# Reading a minibinder interface on a metal-sensitive transcriptional regulator

The starting design was a 92-residue minibinder that laid its second helix along the helices of its target, a metal-sensitive transcriptional regulator from Bacillota. All structures and binding outcomes here were predicted by computer rather than measured.

Target sequence: MENQKKDAKKDIQTRLRRIEGQVKGIEKMVENECCCRDVLIQIAAIRAAMNKVGGLVLENYAKQCFLGEDKEKDEAIEDLVSTFTMFMK

Starting design: SAIREAVRIAADLFEEDRKLPEDLSPRRITALFIMALARGFNYLIDAAQSGRIYRVKSSDIEELARKIGDKLVERGLLTREQVDRVLRRLFN

Co-folded model of the target and the binder:
């Protein structure tokens, strides 16, 4: 139960490290003048990976708001909703 | 379908976490709903990455949320009024 938060952090960190490697890979592809199609395919993969990270972060954010104290944090829910709206547009 | 499966996954998460012994405040309902929606969204991203759907569109997110709301009402976990309130906050 309590390990769910730690598992999410580790998963997010692992995904970010993978994205860092993918970005460096694109830099090499550009240096090597790889065809634009191959570069765009890799960019699309990074975009999907970053959206996954964003979704995991949002899930964790919402979980924190759910578990928090109700009576003192109305502003936190408003921030959660505005963050959701910004991320999902 | 991918959206139907995402709805099931989201509703299951909502139901699991709603096991609190007290009535949920509107704050907690909104947060739990967004948490469930994020889980369903993550499933749709996985489906897109595996080629089961082309990509996740913003219209898919609103459709997902409305279907999650319908499923939660069907399961007796929220009232229609509670779902409508959350959806208005999220999508106007």
């Amino acid at each position: 139960m309590e390990n769910q938060k730690k598992d999410a952090k580790k998963d997010i960190q692992t995904r970010l490290r993978r994205i860092e490697g993918q970005v460096k890979g694109i830099e090499k592809m550009v240096e090597n003048e790889c065809c634009c199609r191959d570069v765009l395919i890799q960019i699309a993969a990074i975009r999907a990976a970053m959206n996954k990270v964003g979704g995991l972060v949002l899930e964790n954010y919402a979980k924190q708001c759910f578990l928090g104290e109700d009576k003192e944090k109305d502003e936190a829910i408003e921030d959660l909703v505005s963050t959701f709206t910004m991320f999902m547009k | 379908s991918a959206i139907r499966e995402a709805v099931r996954i989201a509703a299951d998460l909502f139901e699991e976490d709603r096991k609190l012994p007290e009535d949920l405040s509107p704050r907690r309902i909104t947060a739990l709903f967004i948490m469930a929606l994020a889980r369903g969204f993550n499933y749709l991203i996985d489906a897109a990455q595996s080629g089961r759907i082309y990509r996740v569109k913003s219209s898919d997110i609103e459709e997902l949320a409305r279907k999650i709301g319908d499923k939660l009402v069907e399961r007796g976990l929220l009232t229609r009024e509670q779902v409508d309130r959350v959806l208005r906050r999220l999508f106007n």

At one end of helix 2, binder Arg28, Ala31 and Leu32 gathered around target Phe66. In the middle, binder Ile34, Leu37 and Phe41 covered a hydrophobic surface including target Leu80, Phe84, Phe87 and Met88. Alongside, binder Arg39 and Asp46 formed salt bridges with target Glu59 and Lys52, respectively. Each mutant was made from, and compared with, the current lead, initially this design.

## Along helix 2 and its flanks

The first mutant, with tyrosine in place of Phe41 and asparagine in place of Gln49, scored level with the starting design and was not kept. The tyrosine ring met target Gly55, Phe87 and Met88 as phenylalanine had, suggesting room for a hydroxyl. The shorter asparagine only grazed target Ala48, where glutamine had rested.

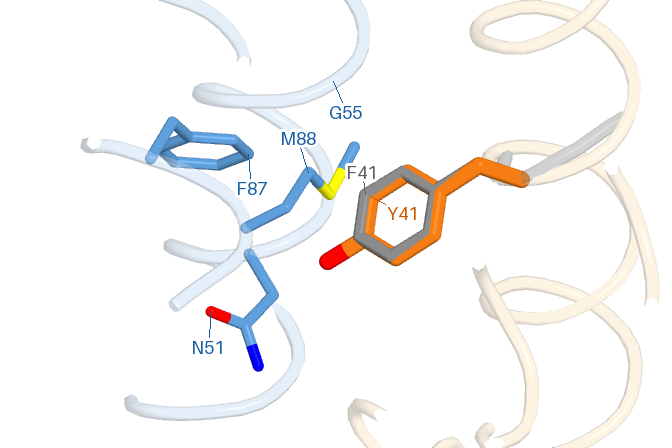
Tyrosine (orange) in place of binder Phe41 (gray), with target Asn51, Gly55, Phe87 and Met88 in blue. The close-ups each come from a single predicted structure, whose polar contacts are dashed; some don't hold up in repeat predictions, and the text doesn't count them.

Asparagine in place of Ser25, with lysine in place of Arg39, was predicted to bind worse. Binder position 25 made no lasting contact in either form. Lysine preserved the salt bridge to target Glu59 but lost arginine's packing against it, so charge alone may not replace the broad guanidinium group.

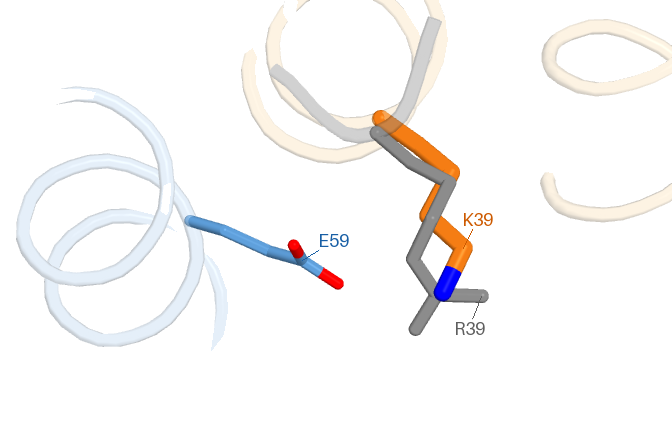
Lysine in place of binder Arg39, with target Glu59.

A mutant with leucine in place of Arg27 and lysine in place of Ala31 scored far below the current lead. Arginine had hydrogen-bonded to the target backbone at Cys65 and Gly68, while alanine had sat against target Cys65 and Phe66. The mutant could not be placed reliably, so its contacts were unknown. Losing those bonds, or crowding a long charged chain into alanine's space, could have been responsible.

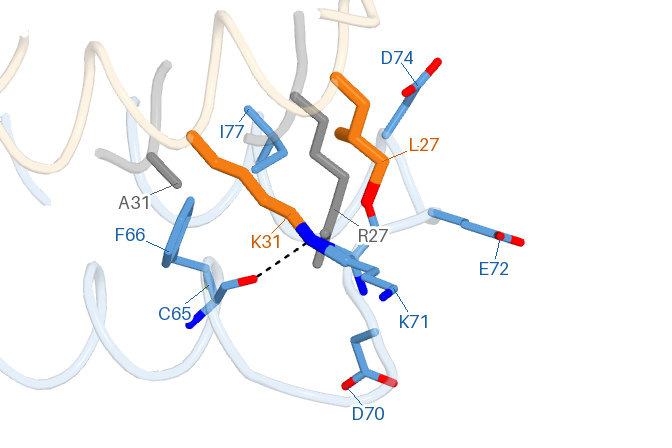
Leucine and lysine in place of binder Arg27 and Ala31, with target Cys65, Phe66, Asp70 and Ile77.

Predicted affinity was lower with tyrosine in place of Thr30 and tryptophan in place of Ile45. Both rings kept the old partners: target Ile77 for tyrosine, target Asn51 and Lys52 for tryptophan. Some contacts appeared elsewhere, but binder Ile61 lost target Met88 and binder Leu90 lost target Val81. The added bulk may have shifted the supporting helices.

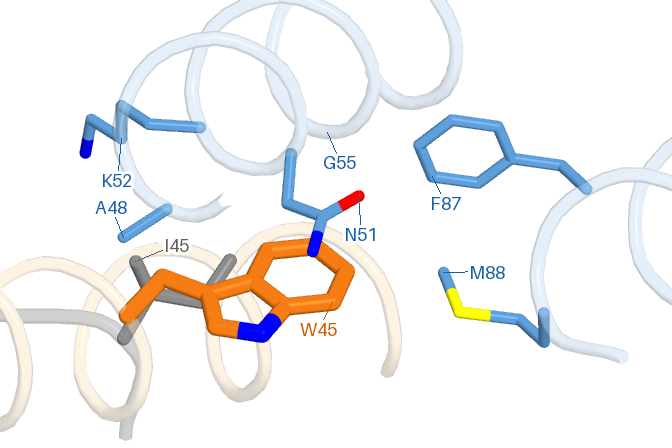
Tryptophan in place of binder Ile45, with target Ala48, Asn51 and Lys52.

Histidine in place of Ser25 and phenylalanine in place of Asp46 were together expected to hurt binding. Histidine, like serine, found no stable partner. Phenylalanine gave up the salt bridge to target Lys52 and gained nothing in return, which seemed the likelier cause, although binder Arg27 also drew away from target Lys73.

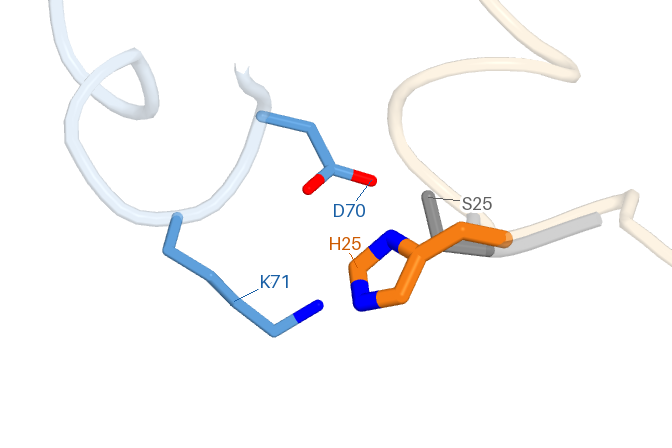
Histidine in place of binder Ser25, with target Asp70 and Lys71.

## The hydrophobic surface and its edges

With lysine in place of Arg28 and phenylalanine in place of Leu90, the design was predicted to bind worse. Lysine retained arginine's contacts with target Phe66 and added others with target Gly68 and Asp70. Phenylalanine covered target Val81 and Phe84 as leucine had, but neighbouring binder Phe91 lost its contact with that Phe84. The adjacent rings may have competed for space.

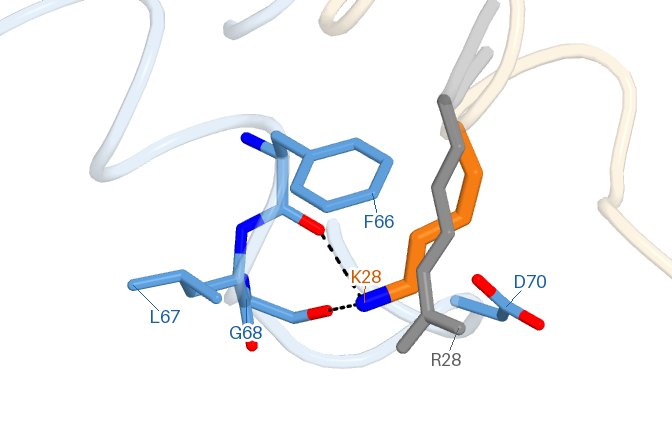
Lysine in place of binder Arg28, with target Phe66, Gly68 and Asp70.

Tyrosine in place of Phe41, now with leucine in place of Arg89, scored above the starting design, and this mutant became the current lead. Tyrosine kept the old ring's partners and also reached target Asn51, while binder Ser58 gained a hydrogen bond to the backbone of target Met88. Binder position 89 only skimmed the target before and after. Since tyrosine had brought no gain in its earlier pairing, leucine may have mattered, but neither substitution was tested alone.

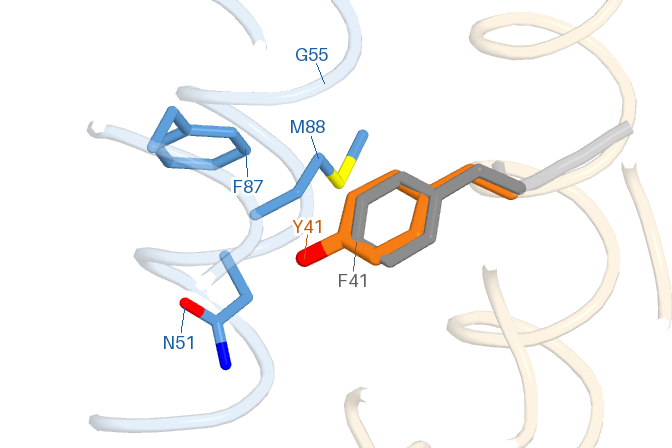
Tyrosine in place of binder Phe41, with target Asn51, Gly55, Phe87 and Met88.

Valine in place of Ile34 and histidine in place of Asn42 lowered predicted affinity. Valine still touched target Leu58, Ala62 and Leu80. Histidine lay against target Lys52 and Leu56, but the hydrogen bonds asparagine had made with target Lys52, Gly55 and Glu59 were gone. The ring probably could not reproduce the small amide's geometry.

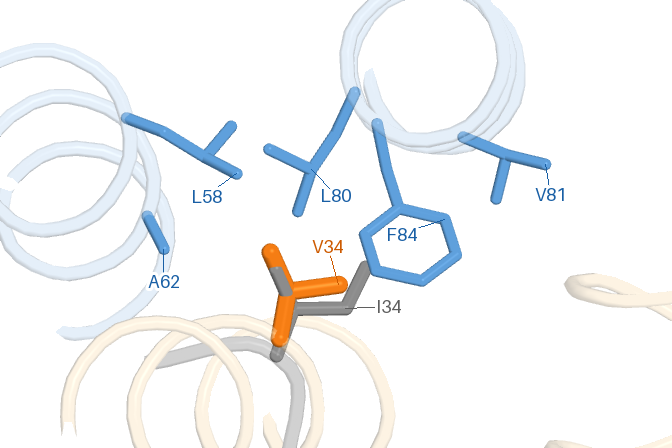
Valine in place of binder Ile34, with target Leu58, Ala62 and Leu80.

## Around target Phe66 and Phe84

The mutant carrying histidine in place of Arg28 and glutamate in place of Leu32 was predicted to bind far worse. Both new residues still touched target Phe66, but arginine's hydrogen bond to the backbone of target Gly68 disappeared. Glutamate also set a negative charge against an aromatic ring, plausibly a costly replacement for leucine because a carboxylate prefers water.

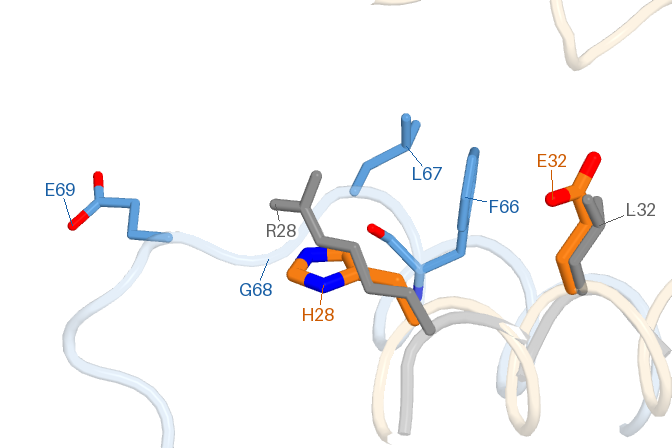
Histidine and glutamate in place of binder Arg28 and Leu32, with target Phe66, Gly68 and Glu69.

Isoleucine in place of Arg28, combined with glutamine in place of Leu37, scored far below the current lead. No dependable arrangement of the complex emerged, leaving the explanation uncertain. Isoleucine's side chain cannot donate hydrogen bonds as arginine's can, and glutamine brought a polar amide to where leucine had met target Phe84.

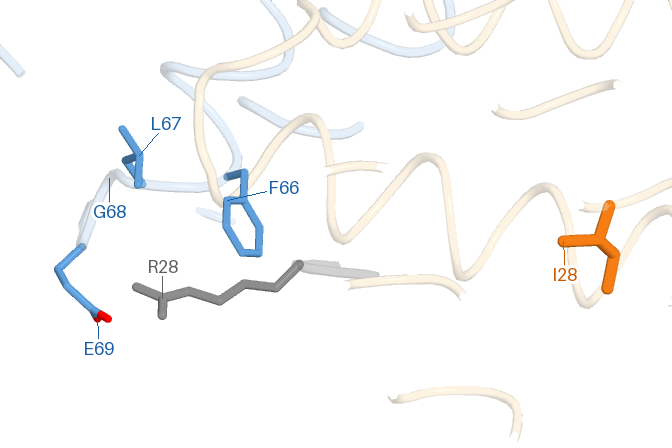
Isoleucine in place of binder Arg28, overlaid on the earlier design's pose, with target Phe66, Gly68 and Glu69.

Tyrosine in place of Asp17 and isoleucine in place of Leu37 gave higher predicted affinity, and both were carried into the current lead. Aspartate, on helix 1, had scarcely reached target Phe66. Tyrosine lay against target Met1, Lys63 and Phe66 and hydrogen-bonded to the lysine. Isoleucine maintained the contact with target Phe84, which binder Ile34 now shared. The ring's wider reach offered a plausible explanation, though the two contributions could not be separated.

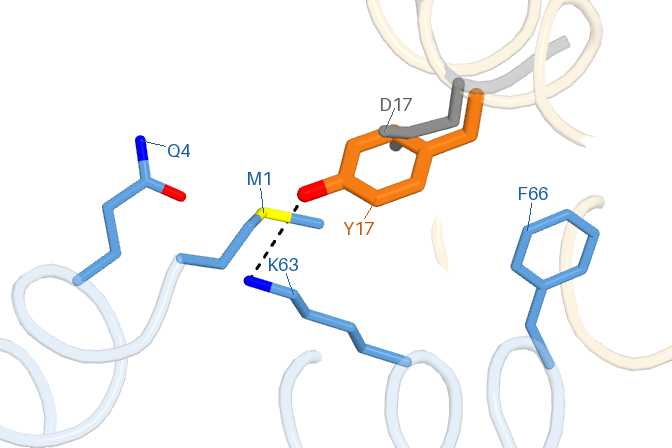
Tyrosine in place of binder Asp17, with target Met1, Gln4, Lys63 and Phe66.

## The rim of the interface

Arginine in place of Thr30, with tryptophan in place of Ile45, was expected to hurt binding. Arginine only brushed target Ile77, against which threonine had sat. Tryptophan extended beyond target Lys52 to Ala48 and Asn51. Both mutants that enlarged these two positions had now lost ground, suggesting that at least one site disfavored bulk.

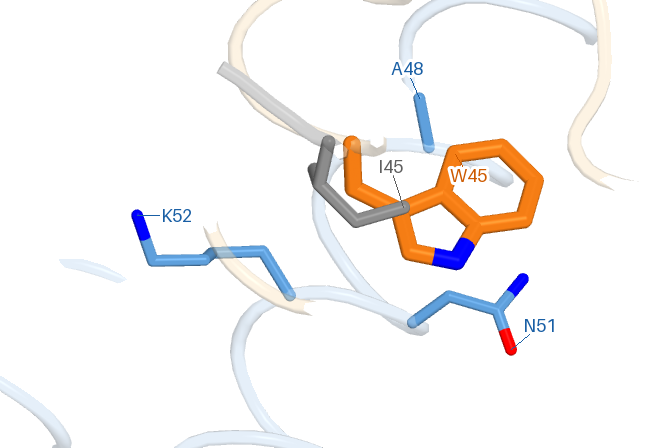
Tryptophan in place of binder Ile45, with target Ala48, Asn51 and Lys52.

Predicted affinity was about unchanged with glutamine in place of Arg28 and valine in place of Ile61, so the current lead stood. Glutamine stayed against target Phe66 without arginine's hydrogen bonds to the target backbone, and valine still reached target Met88. Those bonds therefore looked dispensable here, hinting that the earlier losses involving binder position 28 owed much to the accompanying substitutions.

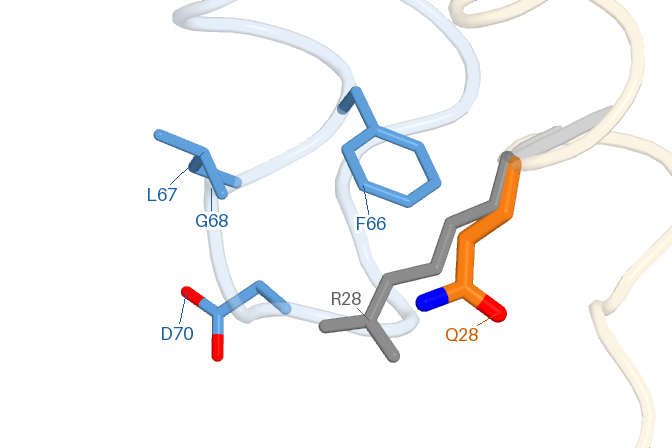
Glutamine in place of binder Arg28, with target Phe66, Gly68 and Asp70.

Asparagine in place of Pro21 and alanine in place of Met35 scored on a par with the current lead and were not retained. Asparagine reached target Phe66, whereas proline had lacked a regular partner. Alanine kept target Ala62 but lost target Lys63, whose hydrogen bond with binder Tyr17 also vanished. Gains and losses may have cancelled.

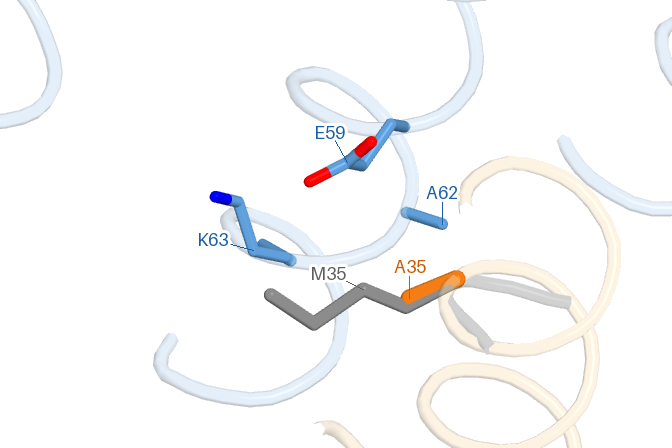
Alanine in place of binder Met35, with target Glu59, Ala62 and Lys63.

A mutant with phenylalanine in place of Tyr17 and glutamate in place of Ser58 was predicted to bind about equally well and was set aside. Phenylalanine lost the hydrogen bond and the contact with target Met1 but remained against target Lys63 and Phe66. Glutamate reached target Lys89, where serine had only grazed target Met88. Unless that contact compensated, the ring probably mattered more than its hydroxyl.

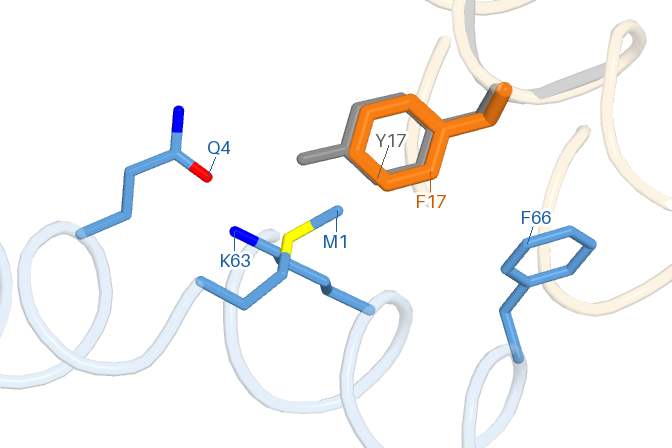
Phenylalanine in place of binder Tyr17, with target Met1, Lys63 and Phe66.

Valine in place of Ile45 and aspartate in place of Gln49 were together expected neither to help nor to hurt, and were not adopted. Valine kept isoleucine's contact with target Lys52 and added target Asn51. Aspartate largely withdrew from target Ala48, as asparagine had earlier, suggesting that this contact contributed little.

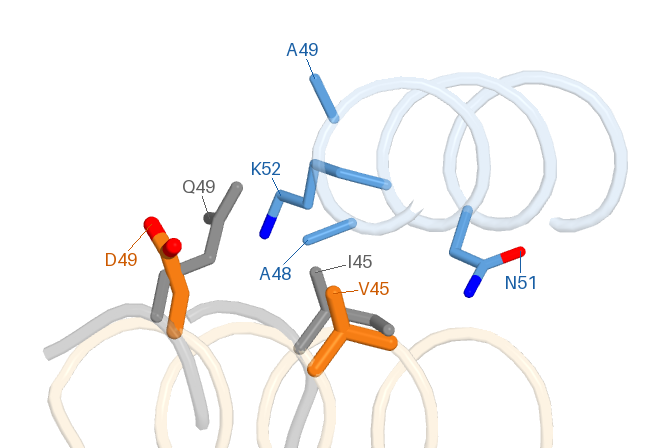
Valine and aspartate in place of binder Ile45 and Gln49, with target Ala48, Asn51 and Lys52.

## The whole interface

The best design carried tyrosine in place of Asp17, isoleucine in place of Leu37, tyrosine in place of Phe41 and leucine in place of Arg89. It was predicted to bind far better than the starting design, with a confidently modelled interface.

Final design: SAIREAVRIAADLFEEYRKLPEDLSPRRITALFIMAIARGYNYLIDAAQSGRIYRVKSSDIEELARKIGDKLVERGLLTREQVDRVLRLLFN

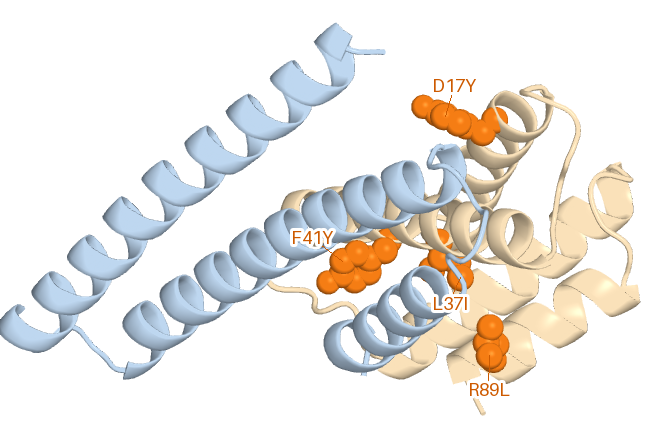
The final complex, with the target pale blue, the binder pale orange and side chains that differ from the start as orange spheres.

Because substitutions came in pairs, preferences at single positions remained inferences. The predictions favored an aromatic ring at binder position 17 and nonpolar residues at 31 and 32, all around target Phe66. Across the target's hydrophobic surface, they favored aliphatic side chains at binder positions 34, 37 and 90 and an aromatic one at 41. Beside it, they favored binder Arg39, Asn42 and Asp46 as polar partners for target Glu59 and Lys52.

The predictions tolerated smaller residues at binder positions 35, 45, 49 and 61, and glutamine at 28. They argued against charged or polar residues at binder positions 31, 32 and 37, against enlarging 30 and 45 together, and against giving up the polar contacts of 27, 42 and 46.